The starting design is a 64-residue minibinder that lays two helices against a helical face of FliS, a bacterial flagellar secretion chaperone.

Target sequence: MNHQSALDTYRRDSIENAPPLKLVRMLYQGAIRFLDRAMACEAKDPRSQFVHWLDRADAIVSELRVSLEKSHAPEVSDNLEQLYLFCESEMQRAMNERDPSTLPAVRKVLSQLLEAWTLIEVRQSKGQ

Starting design: MSEEEREILRRIRRLKSELKEEAEAIRERIEESEDGEEDEALRRIYRALKLAIGVLEGLIRALE

A model of the two together, with the target as the first chain:
Amino acid sequence: MNHQSALDTYRRDSIENAPPLKLVRMLYQGAIRFLDRAMACEAKDPRSQFVHWLDRADAIVSELRVSLEKSHAPEVSDNLEQLYLFCESEMQRAMNERDPSTLPAVRKVLSQLLEAWTLIEVRQSKGQ
Amino acid sequence: MSEEEREILRRIRRLKSELKEEAEAIRERIEESEDGEEDEALRRIYRALKLAIGVLEGLIRALE
């Protein structure tokens, strides 16, 4: 049995720690999906699932914020932290007031950042 | 820097430019607004766009 086979087994175990950008992209996609579901609801109708879906989107953005790594490009991480805090604040306001008016902007910002992460992931996979 | 890497950076700059155009449009709507609730919502939208632009500017600087 050669050492390459043992290394391959060891590397499979590390797959459970998906690359940071891949995990970040998956979280962005989930938040956007939940935002879309919330925006399809009648926000003013207390029987709708508006708050349910928006709460899930908010939770994902909170996860993104808590998971930020400070050691890489602190200027980017500081700006990103402020952006996530603002998005959380807007989603919480929308839930409390049943007012979806700023949610398209939150979605737009997350979508544009998702596209940026996708581009950077492609660059990293080819540049390294 | 390879041509592929330059193309990726150019595309991120285009994302920033698109957000800047939207932010400018929102700023003009704020200047024209006479409705306090609309005005507050527009200002929150403007802030979201500016924060996102700041993120993209930092990414561009890191990648240059």
């Amino acid at each position: 049995m050669n050492h390459q086979s043992a290394l391959d087994t060891y590397r499979r175990d590390s797959i459970e720690n998906a690359p940071p950008l891949k995990l970040v992209r998956m979280l962005y996609q989930g938040a956007i999906r939940f935002l879309d579901r919330a925006m399809a609801c009648e926000a003013k109708d207390p029987r709708s699932q508006f708050v349910h879906w928006l709460d899930r989107a908010d939770a994902i953005v909170s996860e993104l914020r808590v998971s930020l790594e400070k050691s890489h490009a602190p200027e980017v991480s500081d700006n990103l932290e402020q952006l996530y805090l603002f998005c959380e604040s807007e989603m919480q306001r929308a839930m409390n007031e049943r007012d979806p008016s700023t949610l398209p902007a939150v979605r737009k910002v997350l979508s544009q950042l998702l596209e940026a992460w996708t581009l950077i992931e492609v660059r990293q996979s080819k540049g390294q | 820097m390879s041509e592929e890497e330059r193309e990726i950076l150019r595309r991120i700059r285009r994302l920033k430019s698109e957000l800047k155009e939207e932010a400018e449009a929102i700023r003009e709507r704020i200047e024209e607004s006479e409705d306090g609730e609309e005005d507050e919502a527009l200002r929150r939208i403007y802030r979201a766009l500016k924060l996102a632009i700041g993120v993209l500017e930092g990414l561009i600087r890191a990648l240059e």

The binder's first helix runs along the target from K108 to K126, presenting I8, I12, L15 and L19. Its second helix uses A48, L51, V55, L59 and L63 to cover a largely nonpolar stretch that includes the target's L80, L83, F86, L113 and I120. Salt bridges lie around the border.

All structures and changes in binding here are computed, and none is measured. Each trial mutates the parent, the best design so far, and its mutations are kept only if it comes out ahead in the prediction.

## Trial 1: position 22

The mutation is E to A at position 22, where the glutamate forms a salt bridge with the target's K108. Predicted binding is stronger, and the variant becomes the parent. A22 rests against K108, while the binder's R44 loses close packing with the target's E90 and its A52 leaves the target's V109. An exposed salt bridge may be worth little in water, and alanine offers a helix-favoring, nonpolar partner for the lysine's carbon chain.

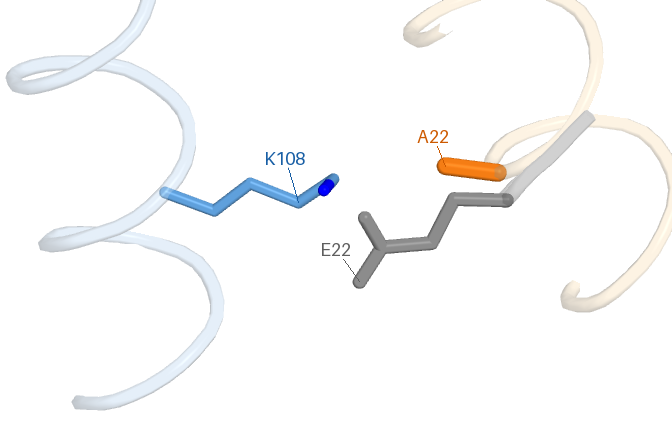
E to A at position 22 beside the target's K108, with the old side chain gray, the new one orange and target residues blue. These views use one predicted model apiece and draw its polar contacts as dashes; the description keeps to bonds found in a majority of the models.

## Trial 2: positions 26, 54 and 55

This trial makes I to T at position 26, G to N at 54 and V to T at 55. I26 has no lasting target contact, G54 grazes the target's N79, and V55 sits against N79, L80 and L113. Predicted affinity is much lower. T26 stays out of the interface, N54 makes a backbone hydrogen bond to N79, and T55 keeps L80 and L113. These modest shifts do not explain the loss or single out a mutation.

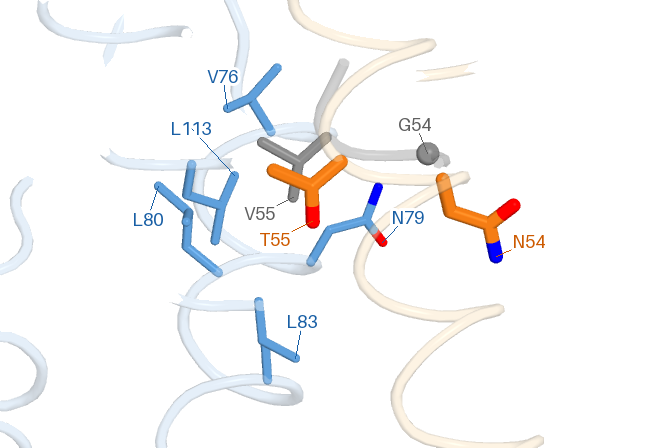
G to N at position 54 and V to T at 55, with the target's V76, N79, L80, L83 and L113.

## Trial 3: position 18

E to S at position 18 replaces a glutamate that hydrogen-bonds to the target's Q112. The variant comes out far behind in the prediction. S18 only brushes K108 and Q112. Serine seems too short to keep the bond, and in this parent nothing appears to make up for it.

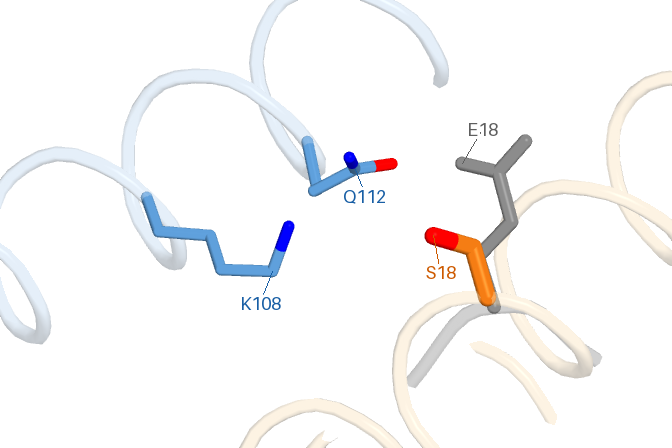
E to S at position 18, with the target's K108 and Q112.

## Trial 4: positions 5, 22 and 44

The mutations are E to Y at position 5, A to E at 22 and R to H at 44. E5 skims the target's R123 and G127, A22 touches K108, and R44 pairs with E90 while lying near the like-charged R93. The set is computed to be strongly unfavorable. Y5 leans on R123, E22 restores its salt bridge, and H44 hydrogen-bonds to E90, but the binder's E18 and L63 lose their hydrogen bonds. Undoing the first trial's gain probably contributes, though the other mutations may too.

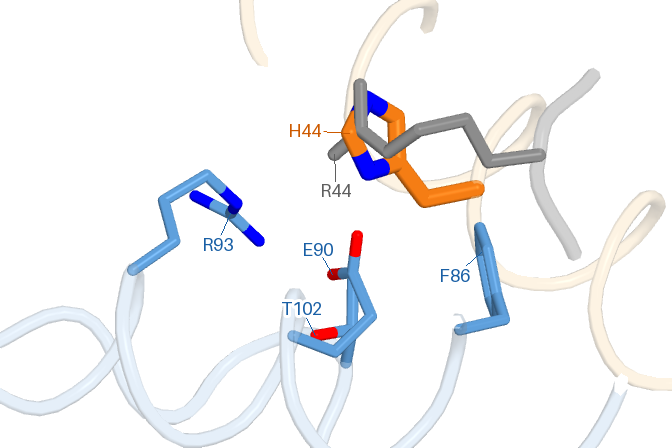
R to H at position 44, with the target's F86, E90, R93 and T102.

## Trial 5: position 15

L to R at position 15 exchanges a leucine lying against the target's E115 and A116. Predicted binding is far weaker, and the binder can no longer be placed reliably. Although E115 offers an opposite charge, the site probably needs leucine's compact, nonpolar cover over A116.

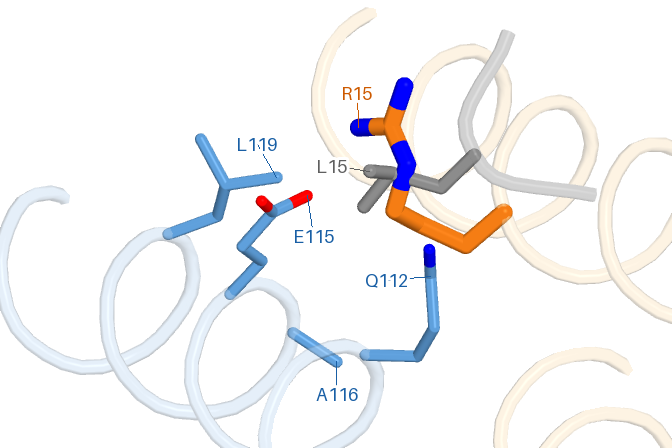
L to R at position 15, with the target's Q112, E115, A116 and L119.

## Trial 6: positions 44, 51 and 63

Here the mutations are R to E at position 44, L to T at 51 and L to W at 63. R44 bridges to the target's E90, and L51 contacts N79, Q82 and L83. L63 meets I120 and R123, with a backbone hydrogen bond to the latter. Predicted affinity falls sharply, and no dependable arrangement emerges. Repulsion from E90, lost nonpolar surface at 51 and crowding at 63 are all plausible causes.

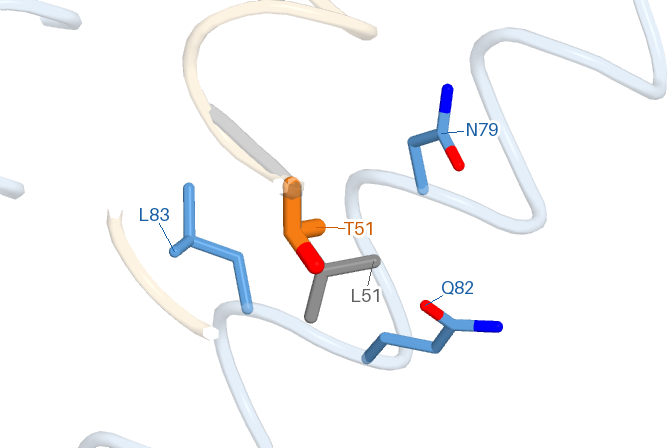
L to T at position 51, with the target's N79, Q82 and L83.

## Trial 7: position 51

L to I at position 51 rearranges the side chain that meets the target's N79, Q82 and L83. The mutation is computed to be highly unfavorable. I51 keeps Q82 and L83 but trades N79 for F86, and distant contacts slip, including the backbone bond from the binder's L63. Isoleucine branches closer to the backbone, which may shift how the whole helix sits.

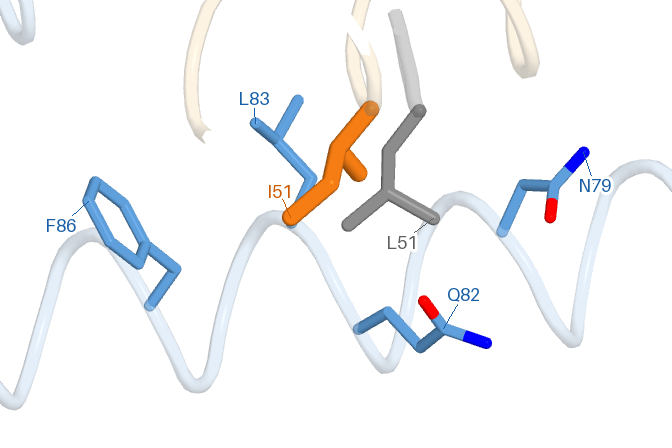
L to I at position 51, with the target's N79, Q82, L83 and F86.

## Trial 8: positions 4, 54 and 63

This trial combines E to D at position 4, G to P at 54 and L to F at 63. E4 pairs with the target's K126, G54 lightly touches N79, and L63 lies against I120 and R123. Predicted binding is much weaker. D4 keeps the salt bridge, P54 makes a backbone hydrogen bond to N79, and F63 retains both neighbors but loses the backbone bond to R123. Proline within a helix is a likely source of strain, though its effect is not isolated.

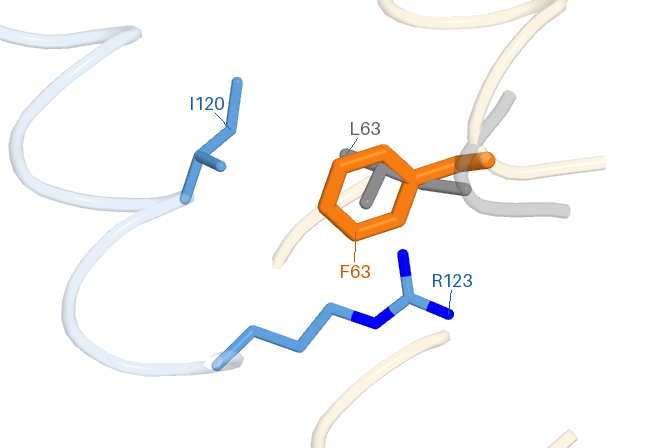
L to F at position 63, with the target's I120 and R123.

## Trial 9: position 48

A to R at position 48 alters the residue facing the target's F86. The prediction puts this variant far behind, with its placement uncertain. Alanine presumably lets the helix approach the aromatic ring closely, leaving little room for a long, charged side chain.

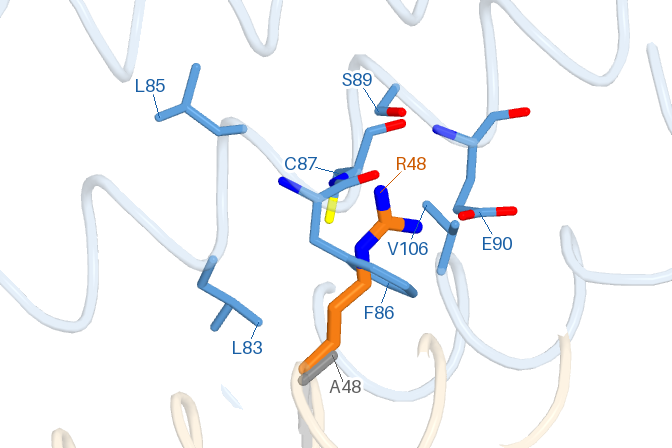
A to R at position 48, laid onto the parent's pose, with target residues including L83, F86, C87 and E90.

## Trial 10: positions 15, 54 and 63

The mutations are L to R at position 15, G to E at 54 and L to Q at 63. L15 covers the target's E115 and A116, G54 just reaches N79, and L63 contacts I120 and R123. Predicted affinity is far lower, and the model settles on no clear complex. R15 does comparable harm alone, so little can be inferred about the other two.

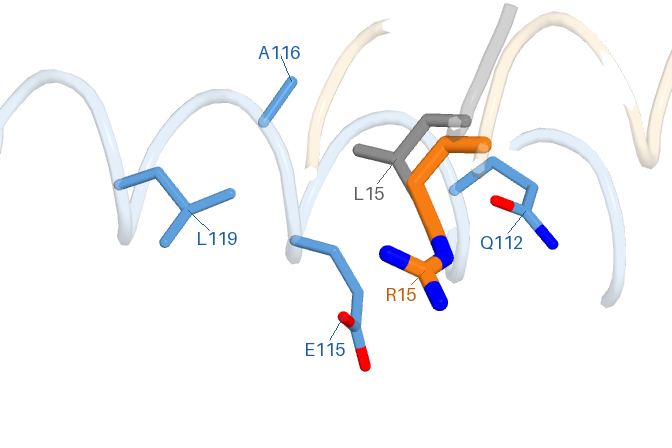
L to R at position 15, with the target's Q112, E115, A116 and L119.

## Trial 11: positions 15, 44 and 48

L to I at position 15 accompanies R to E at 44 and A to R at 48. The old residues meet the target at E115 and A116, at E90 and R93, and at F86, respectively. The combination is computed to be very unfavorable and yields no trustworthy structure. R48 could account for this by itself, leaving the effects of I15 and E44 unresolved.

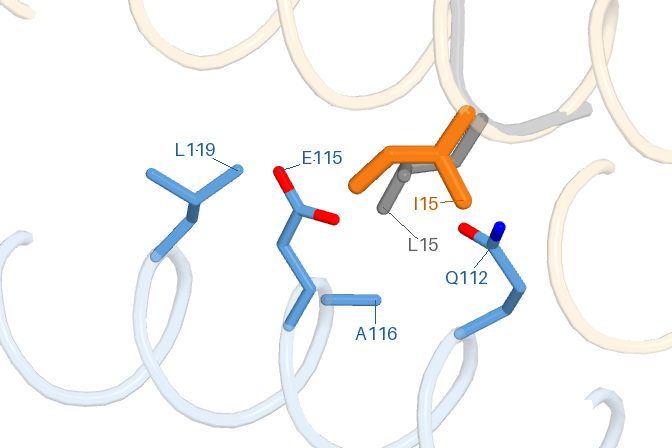
L to I at position 15, with the target's Q112, E115, A116 and L119.

## Trial 12: positions 8, 55 and 59

This trial makes I to T at position 8, V to H at 55 and L to A at 59. I8 contacts the target's L119 and R123, V55 meets N79, L80 and L113, and L59 lies against W117 and I120. Predicted binding weakens greatly, and the binder's position becomes uncertain. Shrinking positions 8 and 59 probably removes nonpolar contact, while histidine may fit poorly between the target's leucines.

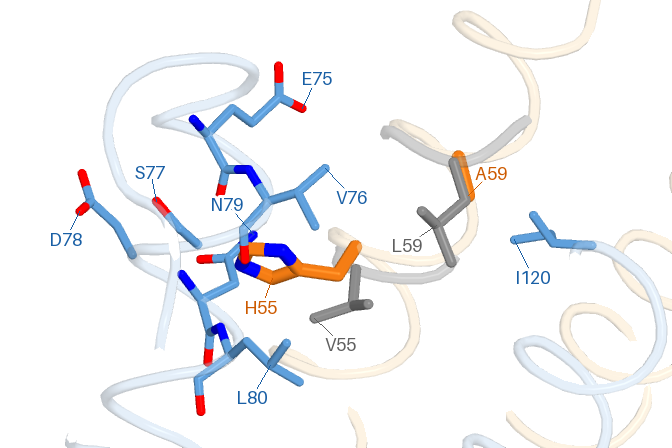
V to H at position 55 and L to A at 59, laid onto the parent's pose, with target residues including V76, N79, L80 and I120.

## Trial 13: positions 12, 48 and 63

The mutations are I to F at position 12, A to Y at 48 and L to G at 63. I12 touches the target's L119, A48 faces F86, and L63 meets I120 and R123. The variant finishes far behind in the prediction. F12 extends to A116 and I120, and Y48 to C87, E90 and V106, but G63 has no lasting contact. The binder's I8 also leaves L119, and its L59 leaves I120. The larger rings may displace existing packing, or the missing leucine may outweigh them.

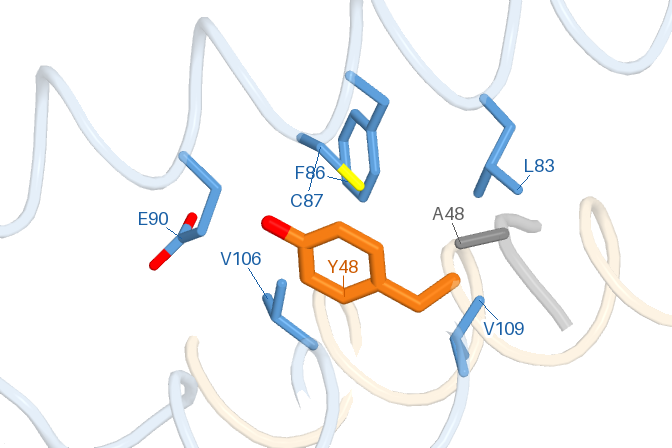
A to Y at position 48, with the target's L83, F86, C87, E90, V106 and V109.

## Trial 14: positions 11, 59 and 63

R to N at position 11 joins L to Q at 59 and L to Y at 63. R11 bridges to the target's E115 and touches L119, L59 meets W117 and I120, and L63 meets I120 and R123. Predicted affinity drops steeply, with no reliable placement. Losing a charge pair and setting a polar amide against W117 could each contribute, as could the larger ring at 63.

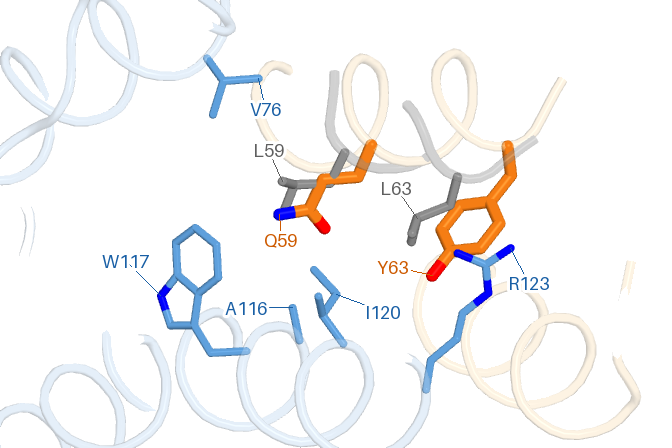
L to Q at position 59 and L to Y at 63, laid onto the parent's pose, with the target's V76, A116, W117, I120 and R123.

## Trial 15: position 51

L to G at position 51 removes the side chain contacting the target's N79, Q82 and L83. Predicted binding is much weaker. G51 retains only a glancing contact with L83. Glycine likely leaves a gap and loosens the helix, and together with the isoleucine result this suggests that both leucine's bulk and its shape matter.

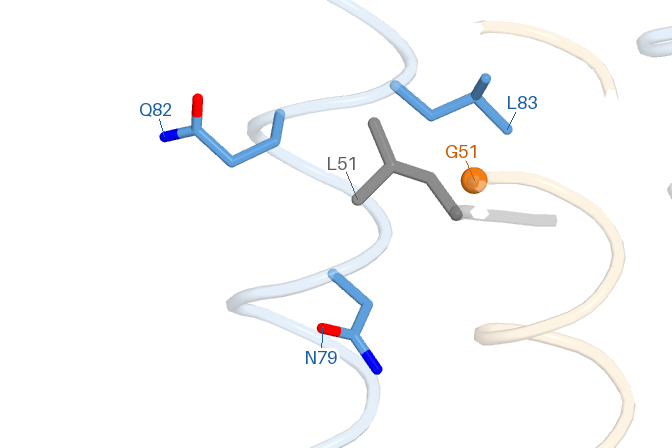
L to G at position 51, with the target's N79, Q82 and L83.

## Trial 16: position 8

I to M at position 8 changes a residue lying against the target's L119 and R123. The mutation is computed to be strongly unfavorable. M8 keeps both and adds I120, but the binder's I12 moves from L119 to I120, A22 leaves K108, and L63 loses its backbone bond. The longer, more flexible methionine may unsettle its neighbors, though the contacts only partly explain so large a loss.

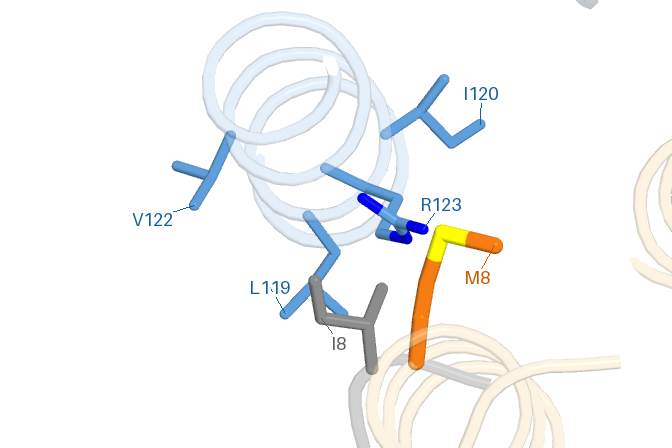
I to M at position 8, with the target's L119, I120, V122 and R123.

## Trial 17: positions 18, 44 and 45

This trial makes E to Y at position 18, R to W at 44 and I to M at 45. E18 hydrogen-bonds to the target's Q112, R44 pairs with E90, and I45 contacts T102 and A105. Predicted affinity is far lower, and the complex is poorly defined. Replacing charged partners with bulky rings may be responsible, but the three effects cannot be separated.

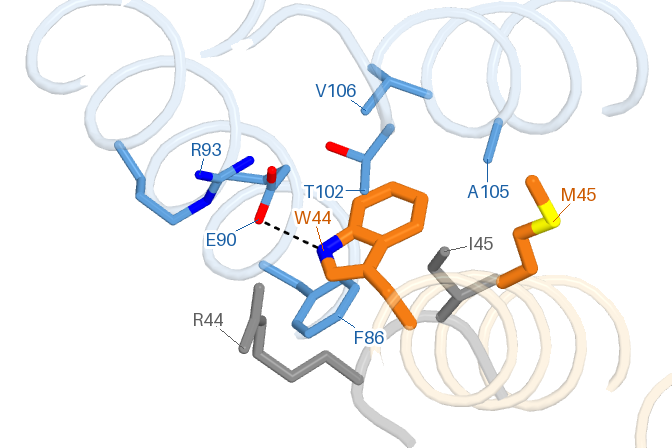
R to W at position 44 and I to M at 45, with target residues including F86, E90, R93, T102 and A105.

## Trial 18: positions 18, 49 and 55

The mutations are E to S at position 18, L to Y at 49 and V to T at 55. E18 hydrogen-bonds to the target's Q112, L49 grazes V109, and V55 meets N79, L80 and L113. Predicted affinity is higher, and this variant becomes the parent.

Y49 spreads across A105, K108 and V109, T55 keeps L80 and L113, and S18 has no lasting contact. The binder's A52 gains the target's L83, while its L19 leaves Q112. The tyrosine ring plausibly covers surface that leucine hardly reaches, but it is never tested alone. S18 and T55 both appear in earlier losing variants, so their effects may depend on the mutations around them.

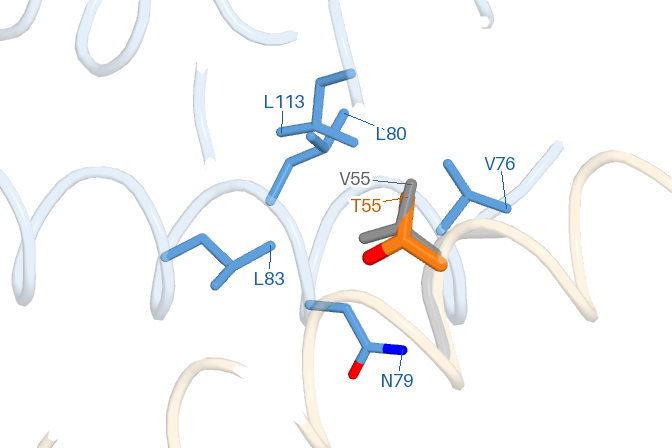
V to T at position 55, with the target's V76, N79, L80, L83 and L113.

## Trial 19: position 15

L to R at position 15 is now made in the new parent, where leucine still covers the target's E115 and A116. The variant comes out far behind in the prediction. R15 touches E115 without forming a salt bridge and loses A116, while the binder's L19 regains Q112. The loss in both parents supports a need for nonpolar packing here.

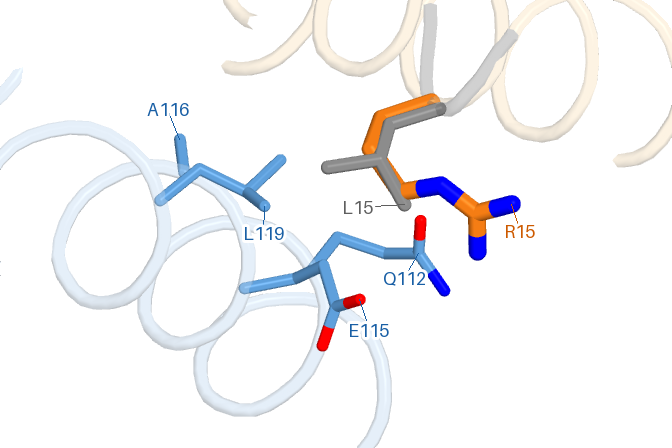
L to R at position 15, with the target's Q112, E115, A116 and L119.

## The resulting design

The best design is that of trial 18, carrying E to S at position 18, E to A at 22, L to Y at 49 and V to T at 55. Its interface is modelled with confidence, and its predicted binding is far stronger than that of the starting design.

Final design: MSEEEREILRRIRRLKSSLKEAAEAIRERIEESEDGEEDEALRRIYRAYKLAIGTLEGLIRALE

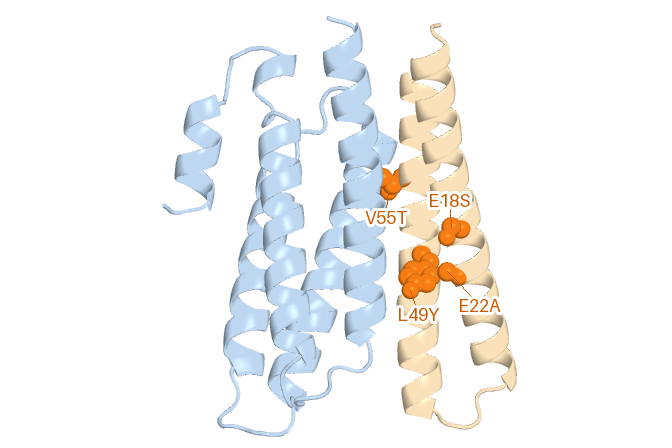
The final complex, with the target pale blue, the binder pale orange and the side chains that differ from the start as orange spheres.

Against this face of FliS, the predictions favor closely fitted nonpolar side chains. The clearest cases are the binder's I8 against the target's L119 and R123, L15 over A116, a small A48 facing F86, and L51 against Q82 and L83. Near the target's K108, they favor alanine over glutamate at 22, and the best design adds a tyrosine at 49 and accommodates threonine at 55.

The binder's L59 and L63 cover the target around W117 and I120, and its R11 and R44 pair with the target's E115 and E90. These change only in groups, so the case for keeping each is less direct. The binder's R61 also bridges to the target's E75 but is untested.

The predictions disfavor arginine at 15 or 48, isoleucine or glycine at 51, methionine at 8, and serine at 18 as a lone mutation. They favor preserving the fit of the nonpolar core, since even a similar side chain, or one that reaches more of the target, can lower predicted affinity.